The target was a virion structural protein.

Target sequence: MTEEIIETTAPGPYFRFANEAAWVTAAKAAGFYVNVTDDEGVESEVLQAYTSAHAIDVIGTLYNDDGVYDEEGEVITPPTVMPGWHVNYLGDLPDGWGDYEVSPESPHRIFA

Starting minibinder sequence: QSFAEWYRNFDSDHAEWVIQFLEENLGVYIGDDVVELLYEIAEMSDEELEELPDNESLIVRALLQQAYREYRRRRRR

In silico complex, binder last:
């Protein structure tokens, strides 16, 4: 945790939703949630993030920059937040998702 | 970097662990066709890996990178 590094990621494609609830609503409408049953018979609805046809990386918060850190790795200036809830998506574009597509100039995300 | 070169650096011996880890720790579902693909690529030669369709190599790479990022996050002390 203490050595989190914010780095530039691959350029995309990125999609921005107003918030997490909007993302979940859009993902369900596109058919990306499926019902699964665990070994104890408990059903839940989960995001099918990977198939041979698509991959979804739920990012959430993207940042405009790396921020500023001292030599010990302590934050001097936190990175600035991009508004919205972001995902990377590979695959055929669901209907209506063209309205969500963005091309961030310098996208940064936190890696563990 | 080609997918074959990238994949060899990732450590293909961990395919089964990756599948179990993703399902247990990301709260997402991994499609059966991708699970089968992961087992298949673990036994492929470099030549076979280079012949994978681009969509499959991109999807597998995205999946493995996510597993690695989540693994690092959870291992932190």
């Amino acid at each position: 945790m203490t050595e989190e590094i914010i780095e530039t990621t691959a350029p995309g494609p990125y999609f921005r939703f107003a918030n997490e609830a909007a993302w979940v609503t859009a993902a369900k409408a596109a058919g990306f949630y499926v019902n699964v049953t665990d070994d104890e018979g408990v059903e839940s609805e989960v995001l099918q993030a990977y198939t041979s046809a698509h991959a979804i990386d739920v990012i959430g918060t993207l940042y405009n920059d790396d921020g500023v850190y001292d030599e010990e790795g302590e934050v001097i200036t936190p990175p600035t937040v991009m508004p919205g809830w972001h995902v990377n998506y590979l695959g055929d574009l669901p209907d209506g998702w063209g309205d969500y597509e963005v091309s961030p100039e310098s996208p940064h995300r936190i890696f563990a | 970097q080609s997918f074959a070169e990238w994949y060899r650096n990732f450590d293909s011996d961990h395919a089964e662990w990756v599948i179990q880890f993703l399902e247990e720790n990301l709260g997402v579902y991994i499609g059966d066709d991708v699970v089968e693909l992961l087992y298949e690529i673990a036994e492929m030669s470099d030549e076979e890996l280079e012949e994978l369709p681009d969509n499959e190599s991109l999807i597998v790479r995205a999946l493995l990178q996510q597993a690695y990022r989540e693994y690092r996050r959870r291992r932190r002390r």

All structures and effects on binding were computed rather than measured, with each outcome resting on a structure prediction model's assessment of the interface.

The first mutant combined the binder edits D33V and I59S and was predicted to bind far more weakly than the starting design, which remained the reference. Asp33 had hydrogen-bonded to target Ser52, while Ile59 had rested against the target stretch from Ser52 to Ala55. The mutant could not be placed reliably on the target. Losing either the hydrogen-bonding carboxylate or the nonpolar bulk could have been responsible.

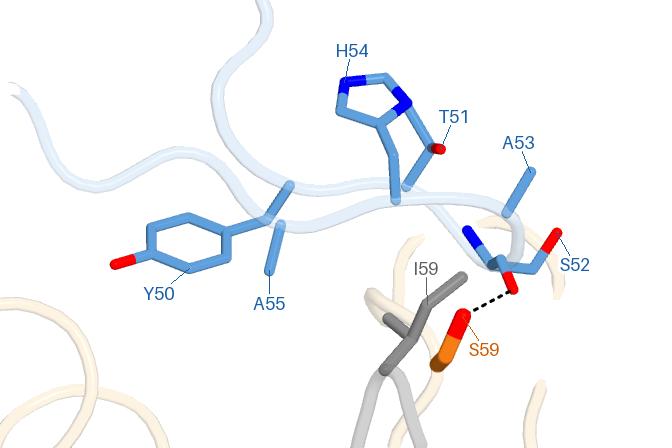
I59S is shown beside target Tyr50 to Ala55, with the old side chain gray, the new one orange and target residues blue. Here and below, any dashes link polar atoms that lie close in one sampled model; some don't hold up in repeat predictions, and the text doesn't count them.

With Y29Q, predicted affinity increased greatly. In this binder loop, tyrosine had touched target Val34, Val36 and Gln48 and formed backbone hydrogen bonds with Leu47 and Ala49. Glutamine kept the backbone pairing, exchanged Val36 for Val46 and added a hydrogen bond to Gln48, suggesting that a flexible amide suited the site better than a ring. Elsewhere, binder Val34 gained a contact with target Tyr50, and binder Gln66 a hydrogen bond to it. This mutant became the reference.

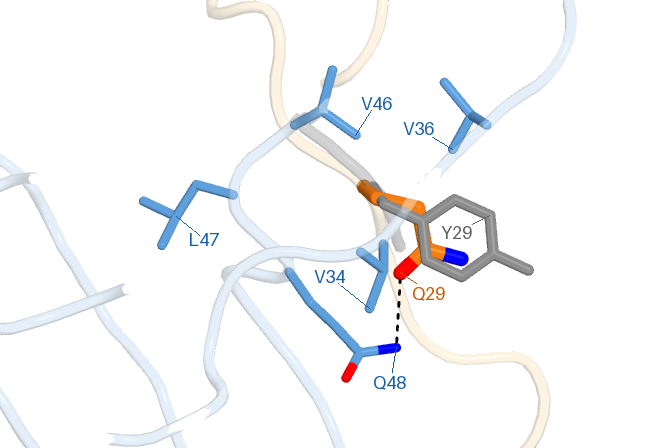
Y29Q is shown among target Val34, Val36, Val46, Leu47 and Gln48.

Q65R left predicted affinity about the same. In the binder's fifth helix, glutamine had only grazed target Thr9, whereas arginine hydrogen-bonded to it and formed a salt bridge with target Glu7. The cost of taking these polar groups out of water may have offset the new bonds. The edit was not kept.

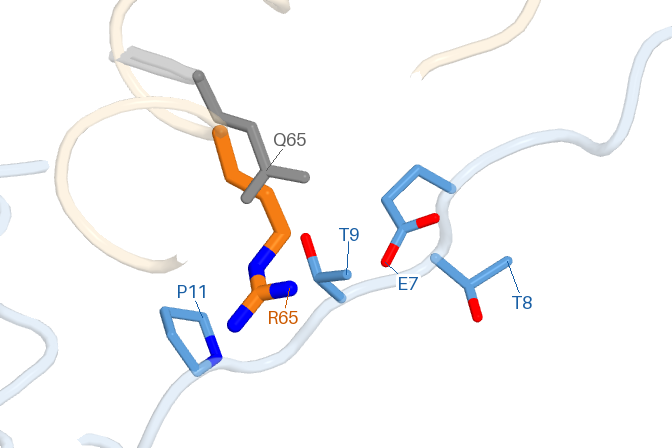
Q65R appears with target Glu7, Thr8, Thr9 and Pro11.

The pair L22V and L63V made little difference to the modelled interface and was set aside. Binder position 22, in the second helix, still brushed target Tyr50, and position 63, in the fifth, still lay against it, although binder Gln66 lost its hydrogen bond to that tyrosine. Smaller nonpolar side chains apparently sufficed around the ring.

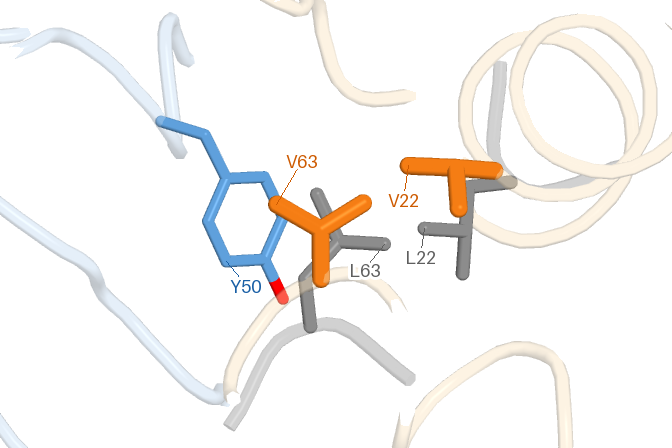
L22V and L63V are drawn with target Tyr50.

L63N was predicted to weaken binding sharply, so the reference kept leucine. Asparagine also touched target Tyr50, and the contacts alone did not explain the loss. Since valine had been tolerated, the likely problem was polarity: an amide tucked against an aromatic ring can give up water without finding new hydrogen-bond partners.

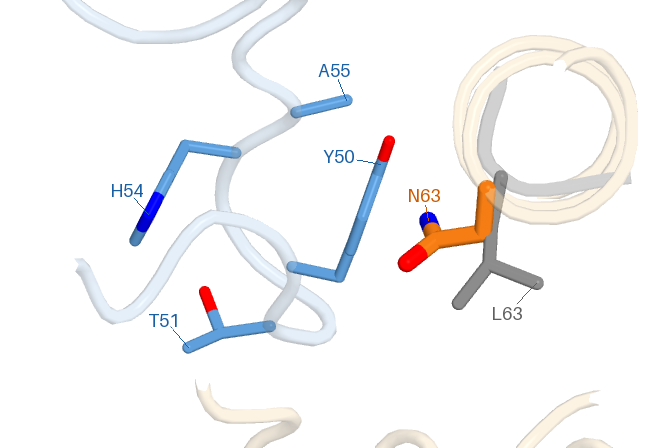
L63N is shown near target Tyr50, Thr51, His54 and Ala55.

The R76E mutant was predicted to bind about as tightly as the reference and was not adopted. Arginine, in the binder's terminal loop, had leaned on target Phe111, while glutamate found no lasting partner. That contact therefore seemed dispensable.

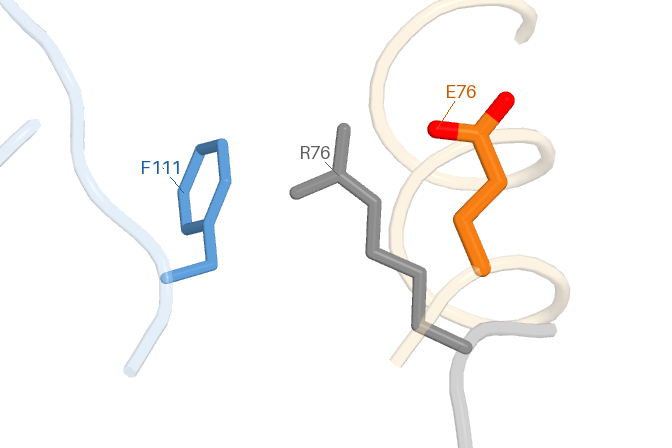
R76E appears with target Phe111.

When V28I and L63S were made together, the modelled interface deteriorated greatly, and both were discarded. Binder Val28, a loop residue, had contacted target Leu47 and Ala49; isoleucine met Ala49 and Tyr50 instead. Ser63 still touched target Tyr50, but binder Ile59 lost its contact with target Ala55, and binder Gln66 its hydrogen bond to target Asp57. A penalty for polar serine would agree with L63N, though the two edits could not be separated.

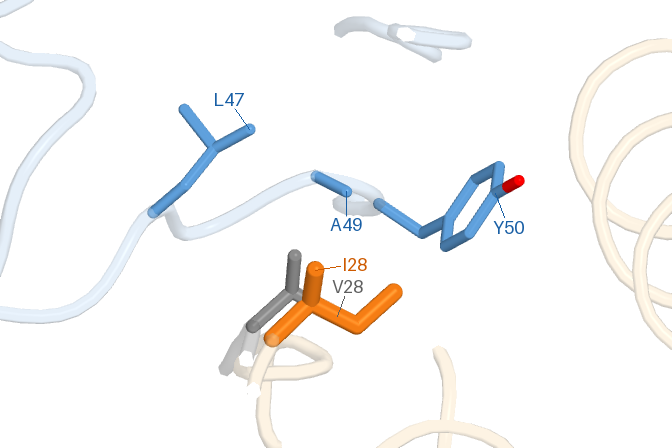
V28I is drawn beside target Leu47, Ala49 and Tyr50.

Combining V28F with Q29L made the design much less likely to bind, by the model, and the reference stood. Phenylalanine reached target Tyr50 in addition to Leu47 and Ala49. Leucine preserved the loop's backbone pairing but lost glutamine's contact with target Val34 and its hydrogen bond to target Gln48. The missing amide, crowding by the new ring, or both may have caused the decline.

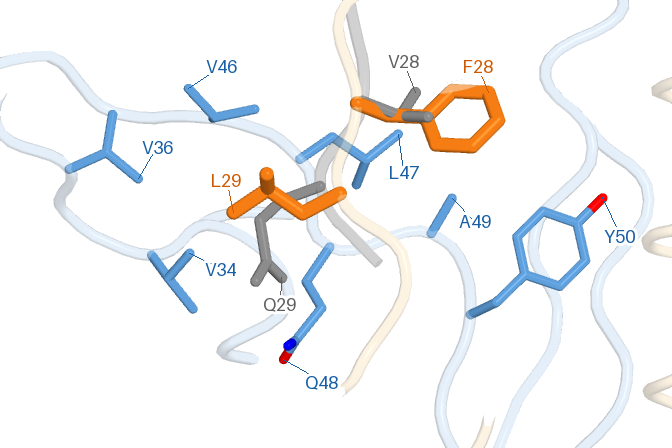
V28F and Q29L are shown with target Val34, Val36 and Val46 to Tyr50.

I30L had no appreciable effect on predicted affinity and was not retained. Both isomers rested on target Tyr50 from the binder loop, so the exact branching of this nonpolar side chain appeared unimportant.

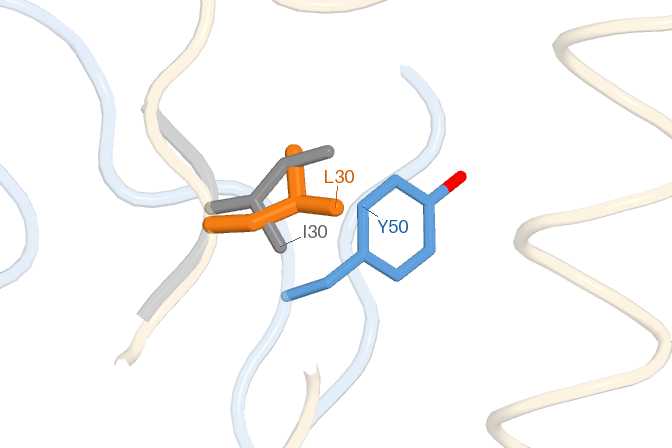
I30L appears beside target Tyr50.

With G31S, the modelled interface neither improved nor deteriorated noticeably. Serine kept this loop position's backbone hydrogen bond with target Tyr50, added another bond to the Tyr50 backbone and touched target Thr51. The shared main-chain bond was probably what mattered, and glycine stayed in the reference.

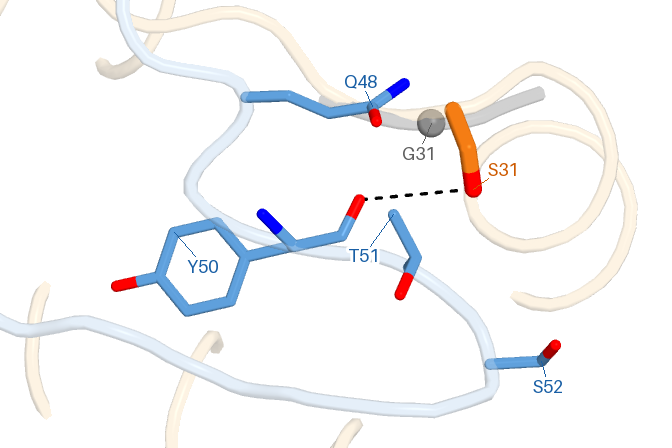
G31S is drawn with target Gln48, Tyr50, Thr51 and Ser52.

Predicted affinity decreased steeply with V34Y, an edit in the binder's third helix. Valine had nestled against target Tyr50 and Thr51, but the mutant yielded no trustworthy bound arrangement and was dropped. A large, rigid ring may not have fitted there.

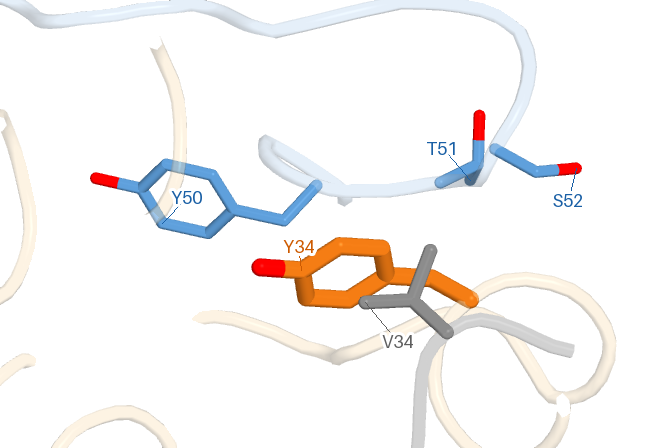
Binder edit V34Y is shown near target Tyr50, Thr51 and Ser52.

A62S and R73M, both in the binder's fifth helix, together left predicted binding essentially unchanged. Serine, like alanine, only skimmed target Tyr50 and Ala55, and it also grazed Leu90. Methionine settled against target Phe111, which arginine had scarcely reached. These contacts seemed peripheral, and neither edit was carried forward.

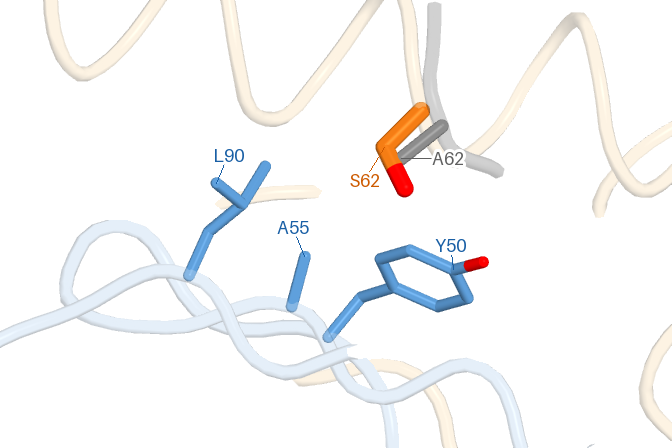
A62S appears with target Tyr50, Ala55 and Leu90.

The mutant carrying V34M and Q66R was predicted to bind more tightly and became the reference. Methionine kept valine's contacts with target Tyr50 and Thr51, perhaps because its flexible chain could adapt where tyrosine could not. In the fifth helix, Gln66 had hydrogen-bonded to target Tyr50 and Asp57; arginine instead formed a salt bridge with Asp57, despite approaching the like charge of target Arg109. Charge pairing was a plausible source of the gain, but neither edit was tested alone.

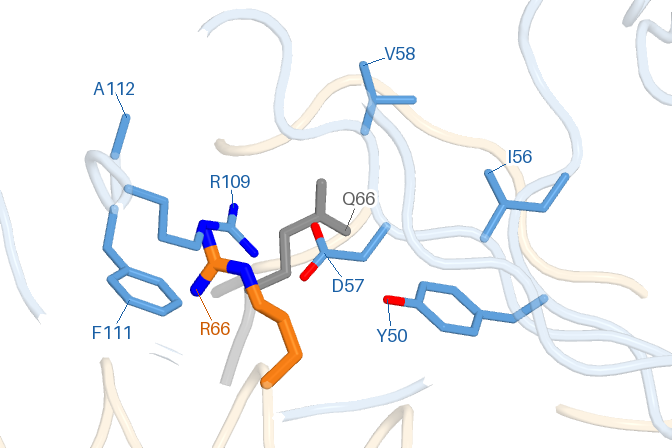
Q66R is shown amid target residues including Tyr50, Asp57, Arg109 and Phe111.

L58R produced no clear change in predicted affinity and was left out. Arginine, in the fifth helix, lay against target Leu90, which leucine had hardly touched, while binder Arg69 lost its contact with target Phe111. The changes may have cancelled, or both may have been minor.

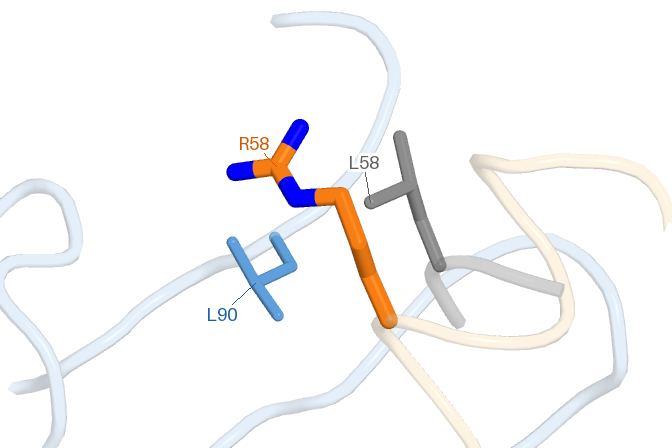
L58R is drawn beside target Leu90.

V28L was predicted to weaken binding and was not kept. In the current reference, binder Val28 touched only target Ala49, whereas leucine also reached Leu47. The added contact did not account for the loss; possibly the longer side chain strained the neighbouring backbone pairing.

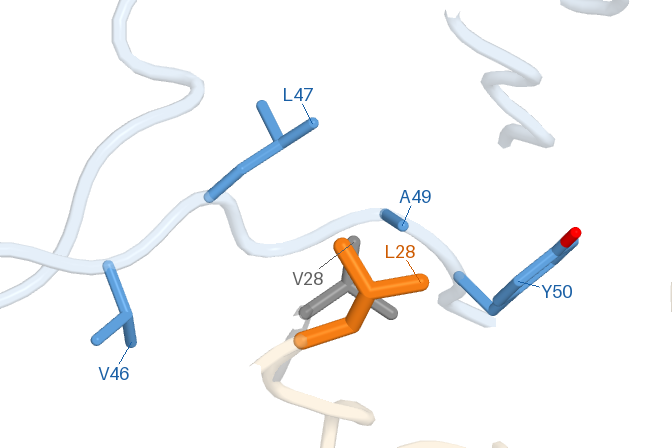
V28L appears with target Val46, Leu47, Ala49 and Tyr50.

With V28D, the modelled interface deteriorated severely, and valine again stayed. The binder shifted on the target, and aspartate met target Val36 rather than Ala49. Binder Gln29 lost its contacts with target Val34 and Val46 and its backbone bond to Leu47. New hydrogen bonds to target Tyr50, from the backbone of binder Gln29 and from binder Arg66, did not compensate. The charge probably suited this nonpolar patch poorly and pulled the loop out of register.

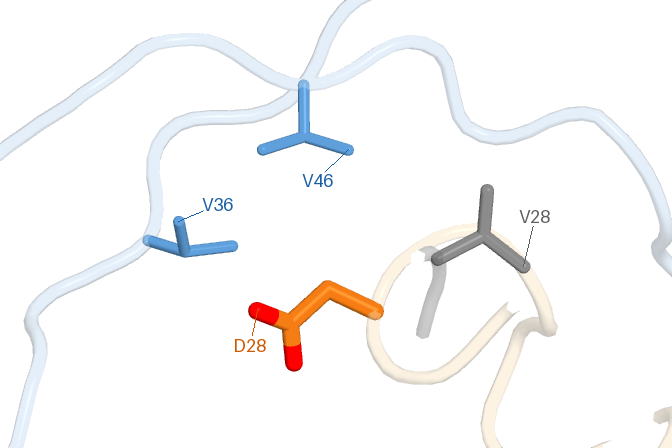
V28D is shown with target Val36 and Val46, with the old binder laid onto the new pose.

The best design overall carried Y29Q, V34M and Q66R. Its interface was modelled with confidence, and it was predicted to bind far more tightly than the starting design.

Final minibinder sequence: QSFAEWYRNFDSDHAEWVIQFLEENLGVQIGDDMVELLYEIAEMSDEELEELPDNESLIVRALLQRAYREYRRRRRR

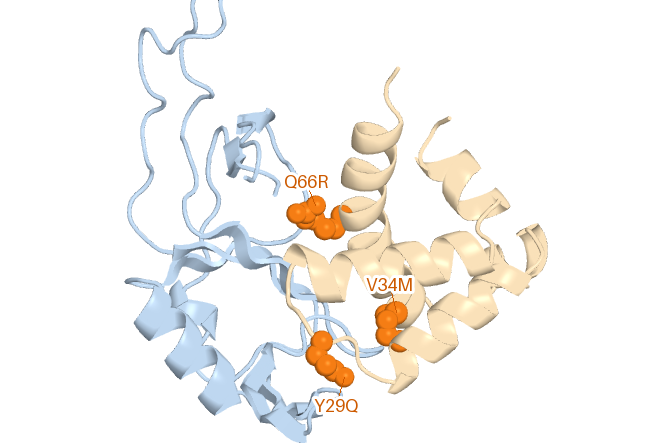
The whole final complex is shown with the target pale blue, the binder pale orange and the side chains from Y29Q, V34M and Q66R as orange spheres.

The predictions favored a binder loop whose backbone paired with target Leu47, Ala49 and Tyr50 through positions 29 and 31, with a compact valine at 28 and a glutamine at 29 bonding to target Gln48. Around target Tyr50 they favored nonpolar, nonaromatic side chains at binder positions 22, 30, 34 and 63. Methionine at 34 was preferred in combination with arginine at 66, opposite target Asp57. Binder Asp33 and Ile59, facing target Ser52 to His54, were best retained, although they were only tested together. The changes to avoid were a larger or negatively charged residue at 28, a bulky ring at 34 and a polar residue at 63, while extra contacts from positions 58, 65 and 73 brought no predicted benefit.